# Side-chain replacements in a minibinder against a Vibrio DUF2846 protein

A tyrosine projecting from a strand, two positions along from an arginine, was the landmark of this site on a DUF2846 domain-containing protein from Vibrio. Every structure and binding effect described here was computed, not measured.

Target sequence: MKNALTITILSILLTGCASTPVSNRDAKPSSKVISDEFSKKIAGYASLIVKRDSGFSGSACSSRIYLNGVAVVDLDTGEYYKAYLQPGDYVISAKPNGVCGGGLYETTIRASENQSLTYRIGYGSNGDYFIVPTAF

Starting binder, 63 residues: NKYLKIQLKNLSYLRYFLSEFIKKNPDGGENTKRAKKRLKIVEEKEEEVTVKIIKEAAKELHQ

This is the structural model for those sequences.
């Protein structure tokens, strides 16, 4: 039992070296907020959490997040950004800073009244960012 | 806009190249000082083009 738990933990750590999702409880708020345009909690607005996966991949640089072309935050690994969105459609985008290669990745979000939305970003095996919805 | 996306790709490669040069040559004297000045200009232009691309996409989404 103890040996099987130890092997499982070690296997998870080894497989998580590149990029690993972070729970909402474990993610830290970003200290590098750029714009507060979407920071005000308003009745009826959707809430959005964008988390950056933990791990070594891309850890030398931050990821800049944009909502409809407004730069909102630079996220380090394991950090989150929280926004409140008036119902409607948004382009969410991410781009690497500094010494990291890769290009702009973008997708769309449909925000509904009082919806809770969670997205995560990370590095894929090709070295590019991805942005995908995540449960929780 | 295809032209803007090509411009962004070129700016991003230049940012990466200048950042790597500075990282590898932290005490490189005048060449490193010059690279840092150029990097700031490139980063500012890269951000400008990035925002323009995203705003065009957002405009199309909201049509």
């Amino acid at each position: 039992m103890k040996n099987a738990l130890t092997i499982t933990i070690l296997s998870i750590l080894l497989t998580g070296c590149a990029s690993t999702p972070v729970s909402n409880r474990d993610a830290k708020p970003s200290s590098k907020v750029i714009s507060d345009e979407f920071s005000k909690k308003i009745a009826g607005y959707a809430s959005l959490i964008v988390k950056r996966d933990s791990g070594f991949s891309g850890s030398a640089c931050s990821s800049r997040i944009y909502l409809n072309g407004v730069a909102v935050v630079d996220l380090d690994t394991g950090e989150y950004y929280k926004a409140y969105l008036q119902p409607g459609d948004y382009v969410i985008s991410a781009k690497p800073n500094g010494v990291c290669g890769g290009g702009l990745y973008e997708t769309t979000i449909r925000a509904s009244e009082n919806q809770s939305l969670t997205y995560r970003i990370g590095y894929g095996s090709n070295g590019d960012y991805f942005i995908v919805p995540t449960a929780f | 806009n295809k032209y803007l996306k090509i411009q962004l790709k070129n700016l991003s490669y230049l940012r990466y190249f200048l950042s790597e040069f500075i990282k590898k040559n932290p005490d490189g004297g005048e060449n490193t000082k010059r690279a840092k000045k150029r990097l700031k200009i490139v980063e500012e232009k890269e951000e400008e083009v990035t925002v323009k691309i995203i705003k065009e996409a957002a405009k199309e989404l909201h049509q």

The binder's second helix lay across the target's strands, from Tyr66 and Arg64 to Tyr90 and Thr108. Its first helix met a glycine-rich target loop containing Val99 and Leu104.

(1) For the binder carrying Y16R, predicted association was strongly disfavored relative to the starting design. Tyr16, on the first helix, had rested against target Val99, and with arginine the binder could not be placed reliably. Trading an aromatic ring for a flexible, charged chain may have left that valine poorly covered. Tyr16 was retained.

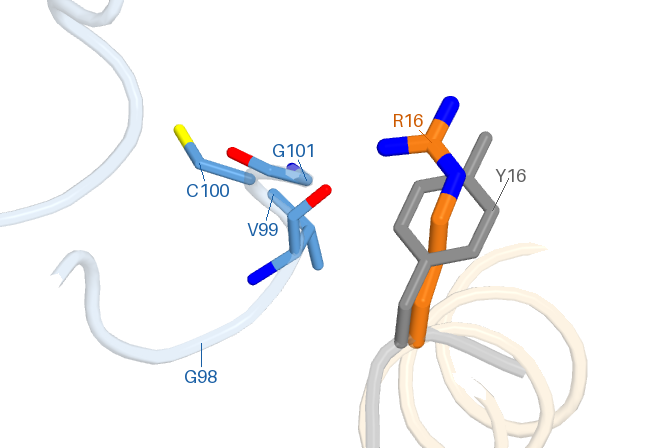
Y16R overlaid on the earlier pose near target Gly98 to Gly101, with the old side chain gray, the new one orange and target residues blue. Dashes in these pictures mark polar contacts in a single prediction; some don't hold up in repeat predictions, and the text doesn't count them.

(2) A57S appeared to help modelled binding greatly. Ala57, on the second helix, had only grazed target Val91 and Glu106, whereas serine packed against the valine and hydrogen-bonded to the glutamate. Binder Tyr16 also gained contact with target Cys100. The small hydroxyl probably supplied a partner for the carboxylate without crowding it. This variant became the best design so far.

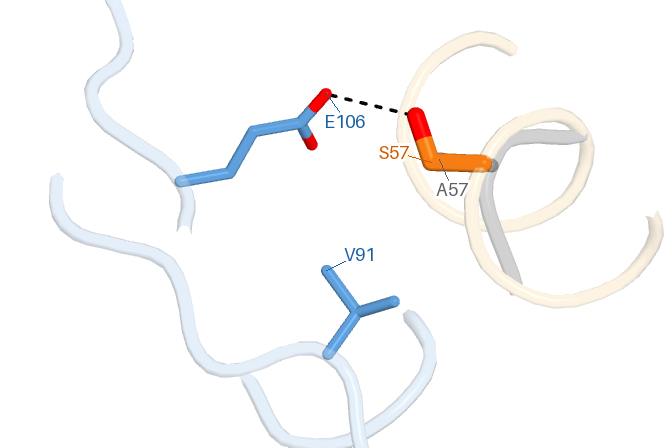
A57S beside target Val91 and Glu106.

(3) Set against the best design so far, A58V was predicted to bind better. Ala58 had touched target Asn68, and valine kept that contact while also reaching Val91. Its branched side chain plausibly buried more of the strand's nonpolar surface. The replacement was carried forward with A57S.

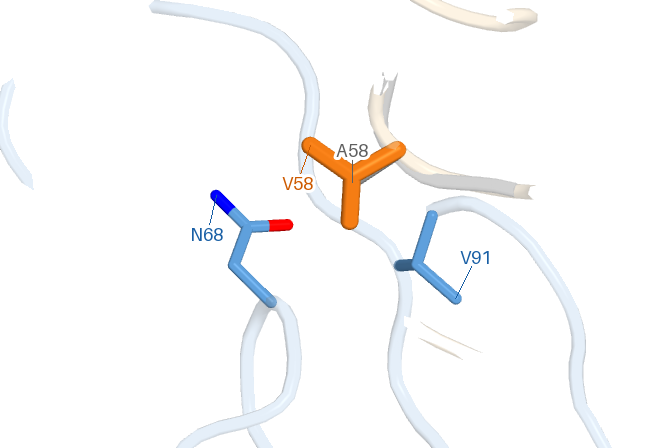
A58V beside target Asn68 and Val91.

(4) The L8F variant was expected to keep about the same affinity. Leu8, on the first helix, had leaned on target Leu104. Phenylalanine touched Gly103 as well, and binder Ser12 gained a hydrogen bond to the backbone of target Gly102. The extra contacts brought no evident benefit, and Leu8 stayed.

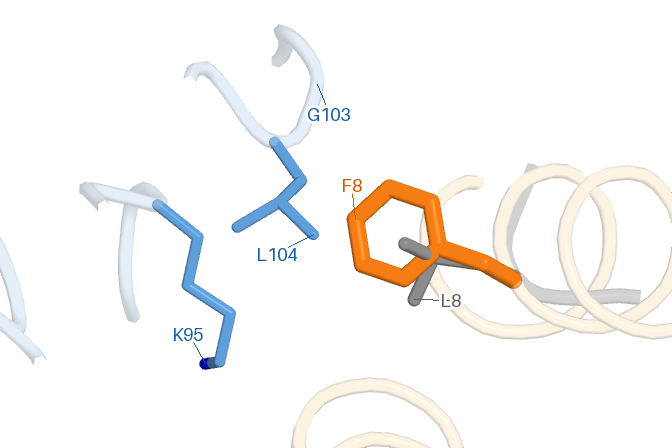
L8F near target Lys95, Gly103 and Leu104.

(5) With L8F+L61I, predicted binding went down sharply. Leu8 had contacted target Leu104, while Leu61, near the end of the second helix, had nestled against target Asp89, Tyr90 and Thr108. No dependable arrangement emerged for the variant. Because L8F alone had been neutral, the likely cause was L61I, whose branch next to the backbone may have fitted poorly. Neither replacement was kept.

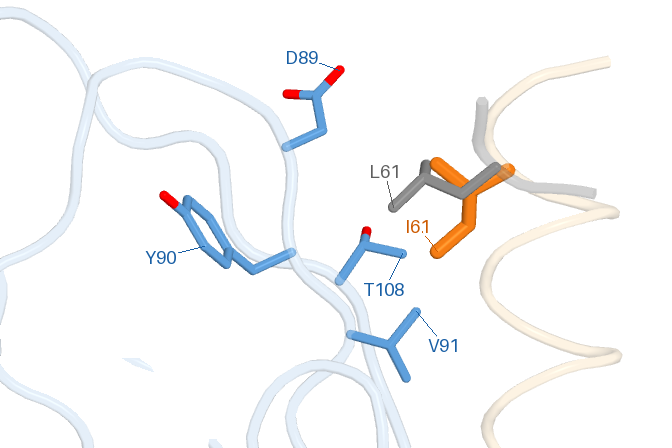
L61I overlaid on the earlier pose near target Asp89, Tyr90, Val91 and Thr108.

(6) The computed effect of V58A+L61A was to weaken binding severely. The pair shortened the side chains that had covered target Asn68 and Val91 (from position 58) and Asp89, Tyr90 and Thr108 (from position 61), and the binder's placement became uncertain. Lost packing was a reasonable explanation, although the share due to each replacement was unresolved. Both were discarded.

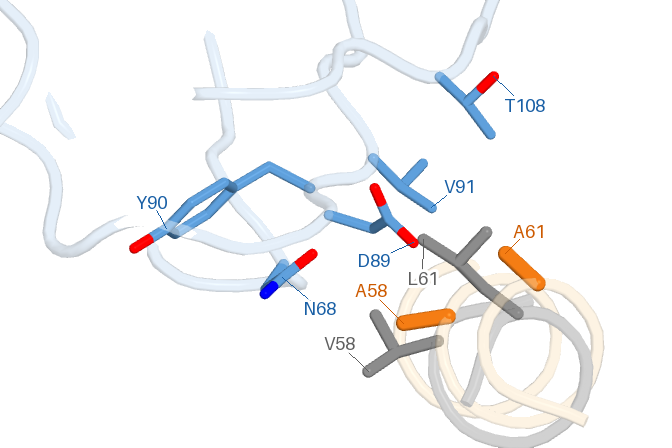
V58A+L61A near target Asn68, Asp89, Tyr90, Val91 and Thr108.

(7) For the binder carrying S57K, modelled association was disfavored relative to the best design so far. Lysine lay against target Glu106 but lost serine's hydrogen bond to it, along with the contact to Val91. Despite the opposite charges, no salt bridge appeared, perhaps because lysine was too long for the gap. Ser57 remained.

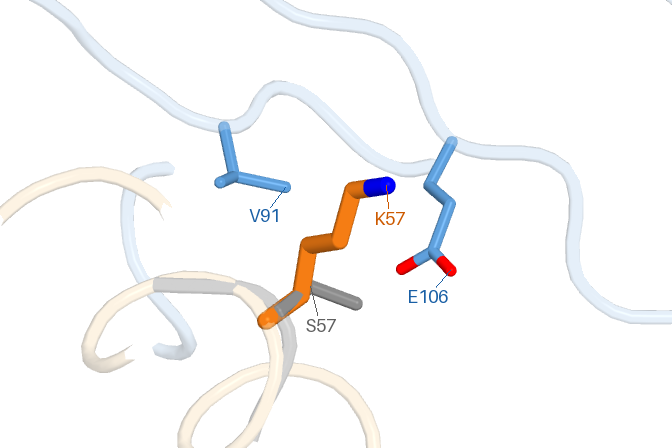
S57K beside target Val91 and Glu106.

(8) S19A seemed neutral for predicted binding. Serine and alanine at this first-helix position both touched target Val99, suggesting that the hydroxyl contributed little in this design. The replacement was not adopted.

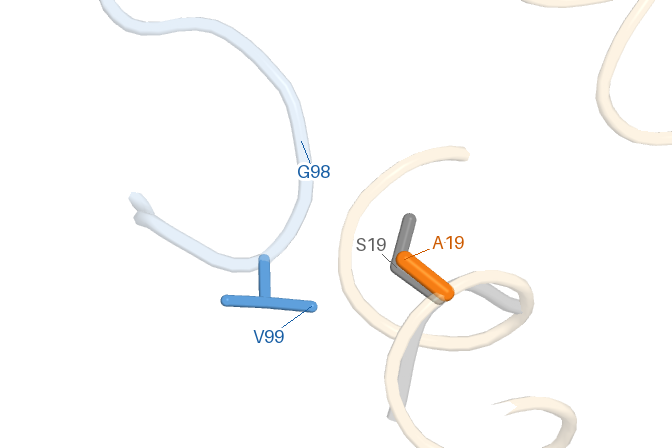
S19A beside target Gly98 and Val99.

(9) Compared with the best design so far, E47D+V51N was predicted to bind far worse. Glu47, on the second helix, had formed a salt bridge with target Arg64 and had both packed against and hydrogen-bonded to Tyr66. Aspartate, one methylene shorter, held no consistent contact. Val51 had skimmed target Tyr66 and Gly69, and asparagine skimmed only Gly69. Binder His62 lost its hydrogen bond to the backbone of target Asp89, although binder Ser12 and Tyr13 gained loop contacts. Shorter reach at position 47 was a plausible cause, but it was not tested alone. The pair was dropped.

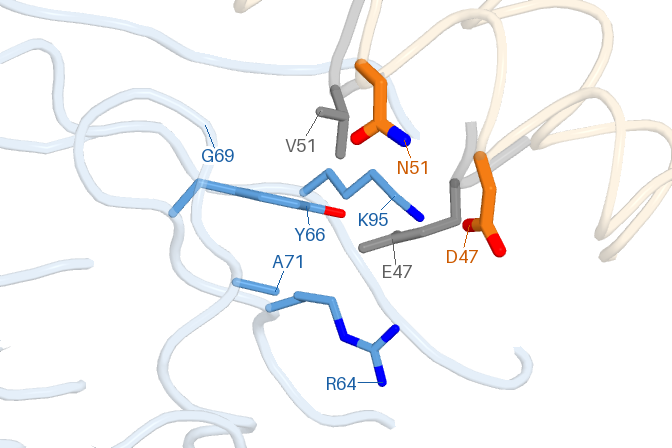
E47D+V51N near target Arg64, Tyr66 and Gly69.

(10) The I53L variant was expected to match the affinity of the best design so far. Ile53, on the second helix, had touched target Leu104, whereas leucine made no lasting contact with the target. That contact therefore seemed dispensable, though Ile53 was kept.

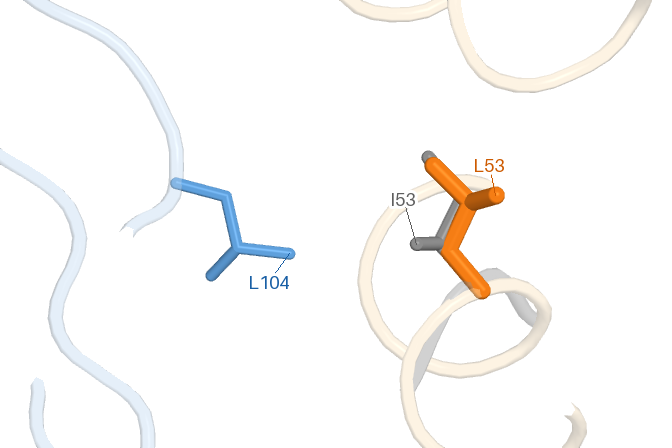
I53L near target Leu104.

(11) With I54L, computed binding fell steeply. Ile54 had sat at the center of the interface among target Tyr66, Asn68, Gly69, Ser93 and Leu104, and the leucine variant yielded no trustworthy bound structure. Since the two side chains are isomers, this surface probably selected for shape as well as hydrophobicity. Ile54 stayed.

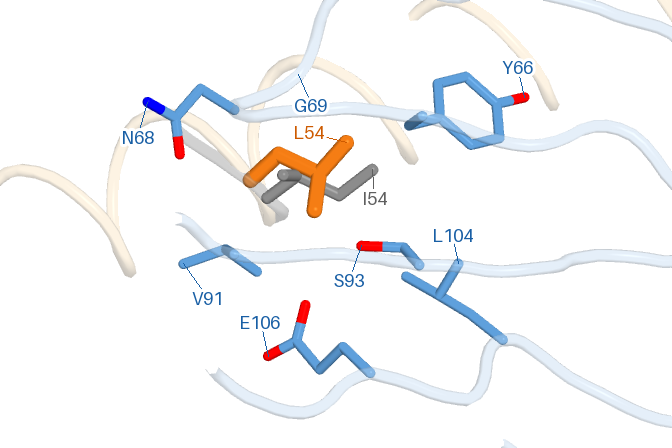
I54L overlaid on the earlier pose among target Tyr66, Asn68, Gly69, Ser93 and Leu104.

(12) V51I left predicted binding essentially as it was. Both valine and isoleucine only brushed target Tyr66 and Gly69, so the added carbon apparently found little to bury. Val51 was retained.

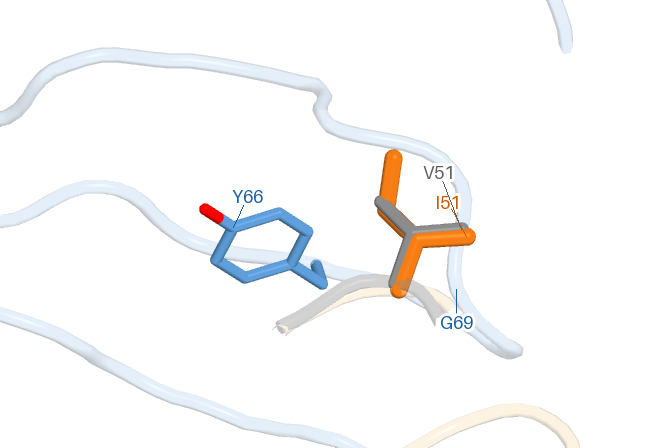
V51I near target Tyr66 and Gly69.

(13) For the binder carrying L61V, predicted association was heavily disfavored. Leucine's fit against target Asp89, Tyr90 and Thr108 gave way to an ill-defined complex. Taken with the isoleucine and alanine variants, this single replacement suggested that the patch needed leucine's reach, with its branch set farther from the backbone. Leu61 remained.

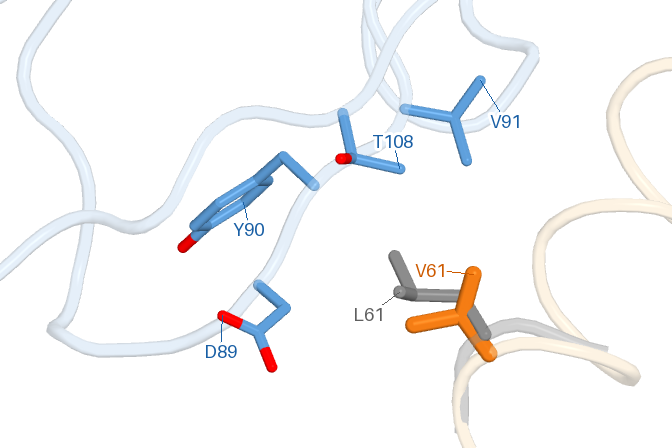
L61V overlaid on the earlier pose near target Asp89, Tyr90, Val91 and Thr108.

(14) Y16R+E20M appeared to help modelled binding. Arg16 exchanged tyrosine's packing on target Val99 for a hydrogen bond to that residue's backbone, and it lay along Cys100 and Gly101. Met20 covered Val99, which Glu20 had scarcely reached, and binder Arg15 gained packing against target Asn97. Y16R alone had fared very poorly, so methionine may have taken over the tyrosine's nonpolar role. However, E20M was never tried alone, and Ser57 and Val58 were now present too. Both replacements were carried forward.

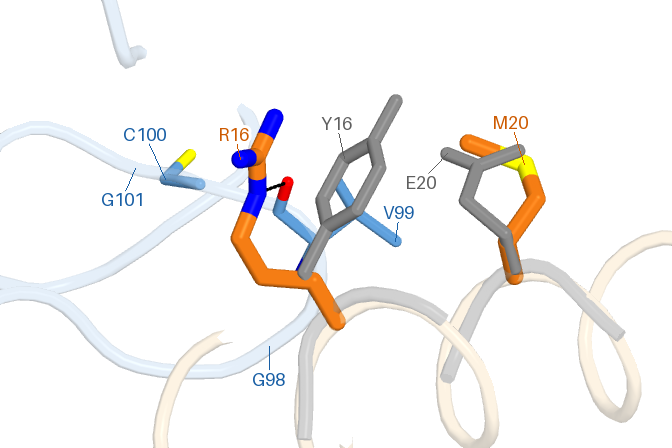
Y16R+E20M beside target Gly98, Val99, Cys100 and Gly101.

(15) Against the updated best design so far, I53W+S57Y was predicted to bind worse. Trp53 kept the contact with target Leu104, and Tyr57 touched Val91 and Glu106 but lacked serine's hydrogen bond. Binder Lys55 traded its hydrogen bond to the backbone of target Asn68 for contact with Gly69, and binder Leu61 lost touch with target Asp89 and Tyr90. The added bulk may have displaced the helix. Neither replacement was kept.

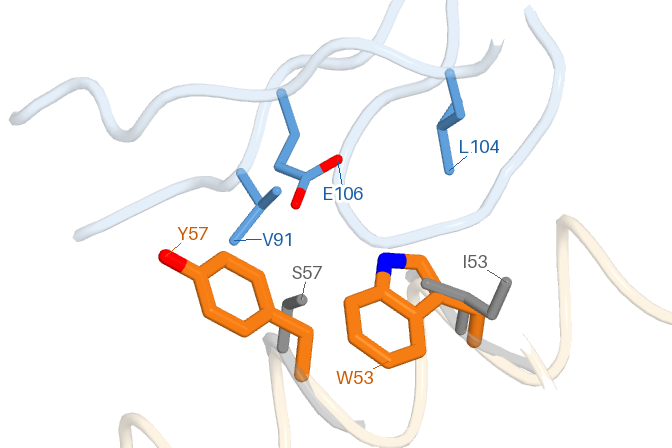
I53W+S57Y near target Val91, Leu104 and Glu106.

(16) The R16S+K55E variant was expected to lose much of its affinity. Arg16 and Lys55 had donated hydrogen bonds to the target backbone at Val99 and Asn68, respectively, and the variant had no convincing placement. Serine probably lacked arginine's reach, and a glutamate carboxylate could not stand in as a donor, but the two effects were not separated. The pair was rejected.

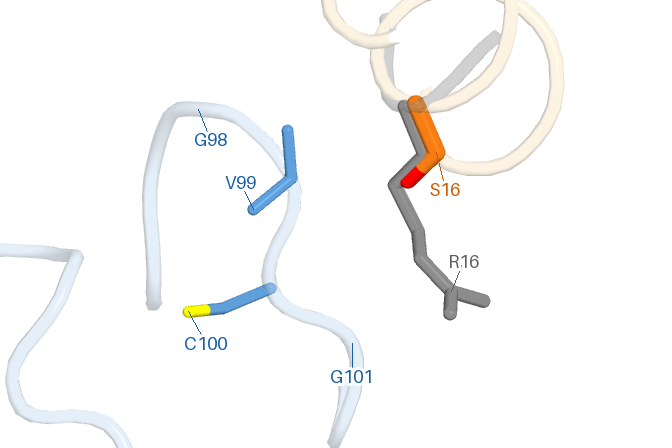
R16S overlaid on the earlier pose near target Gly98 to Gly101.

(17) With E46L, predicted binding dropped markedly. Glu46, on the second helix, had formed a salt bridge with target Lys95 in the starting design, but by now it made only glancing contact, as did leucine. Elsewhere, binder Ser19 lost a hydrogen bond to the backbone of target Gly98, and binder Ile54 gained contact with target Asn68. These small shifts did not explain so large a loss. Glu46 stayed.

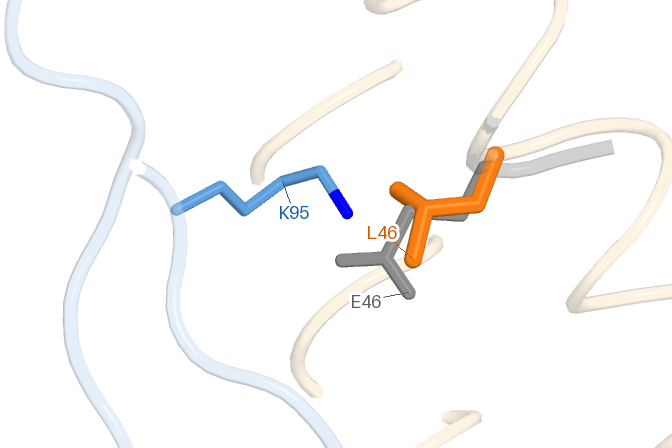
E46L near target Lys95.

The best design overall was variant 14, carrying Y16R+E20M+A57S+A58V. Its interface was modelled with confidence, and it was predicted to bind far better than the starting design.

Final sequence: NKYLKIQLKNLSYLRRFLSMFIKKNPDGGENTKRAKKRLKIVEEKEEEVTVKIIKESVKELHQ

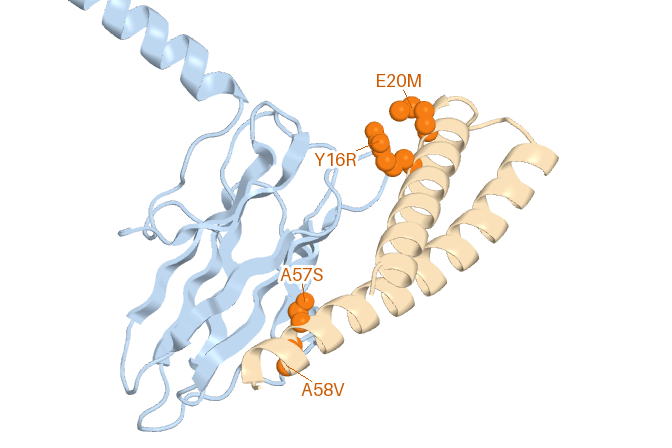
The whole final complex, with the target pale blue, the binder pale orange and side chains that differ from the start as orange spheres.

Along the target's strands, the predictions favored a helix with closely fitted nonpolar side chains: binder Ile54 among target Tyr66, Ser93 and Leu104, Val58 against target Asn68 and Val91, and Leu61 against target Asp89, Tyr90 and Thr108. The preferred polar partners were a small hydrogen-bond donor, Ser57, for target Glu106, and a long acidic side chain, Glu47, for target Arg64 and Tyr66. At the target's loops, the favored design offered hydrogen bonds to the backbone from Arg15, Arg16, Ser19 and Lys55, with Met20 giving nonpolar cover to target Val99.

The predictions argued against altered branching at binder positions 54 and 61, a shorter side chain at 61, long or bulky residues at 57, and leucine at 46. Arg16 was favored only in a design that also carried Met20, Ser57 and Val58, while the evidence against Asp47, Asn51, Ser16 and Glu55 came only from paired replacements. Conservative single replacements at positions 8, 19, 51 and 53 were tolerated but offered no predicted gain.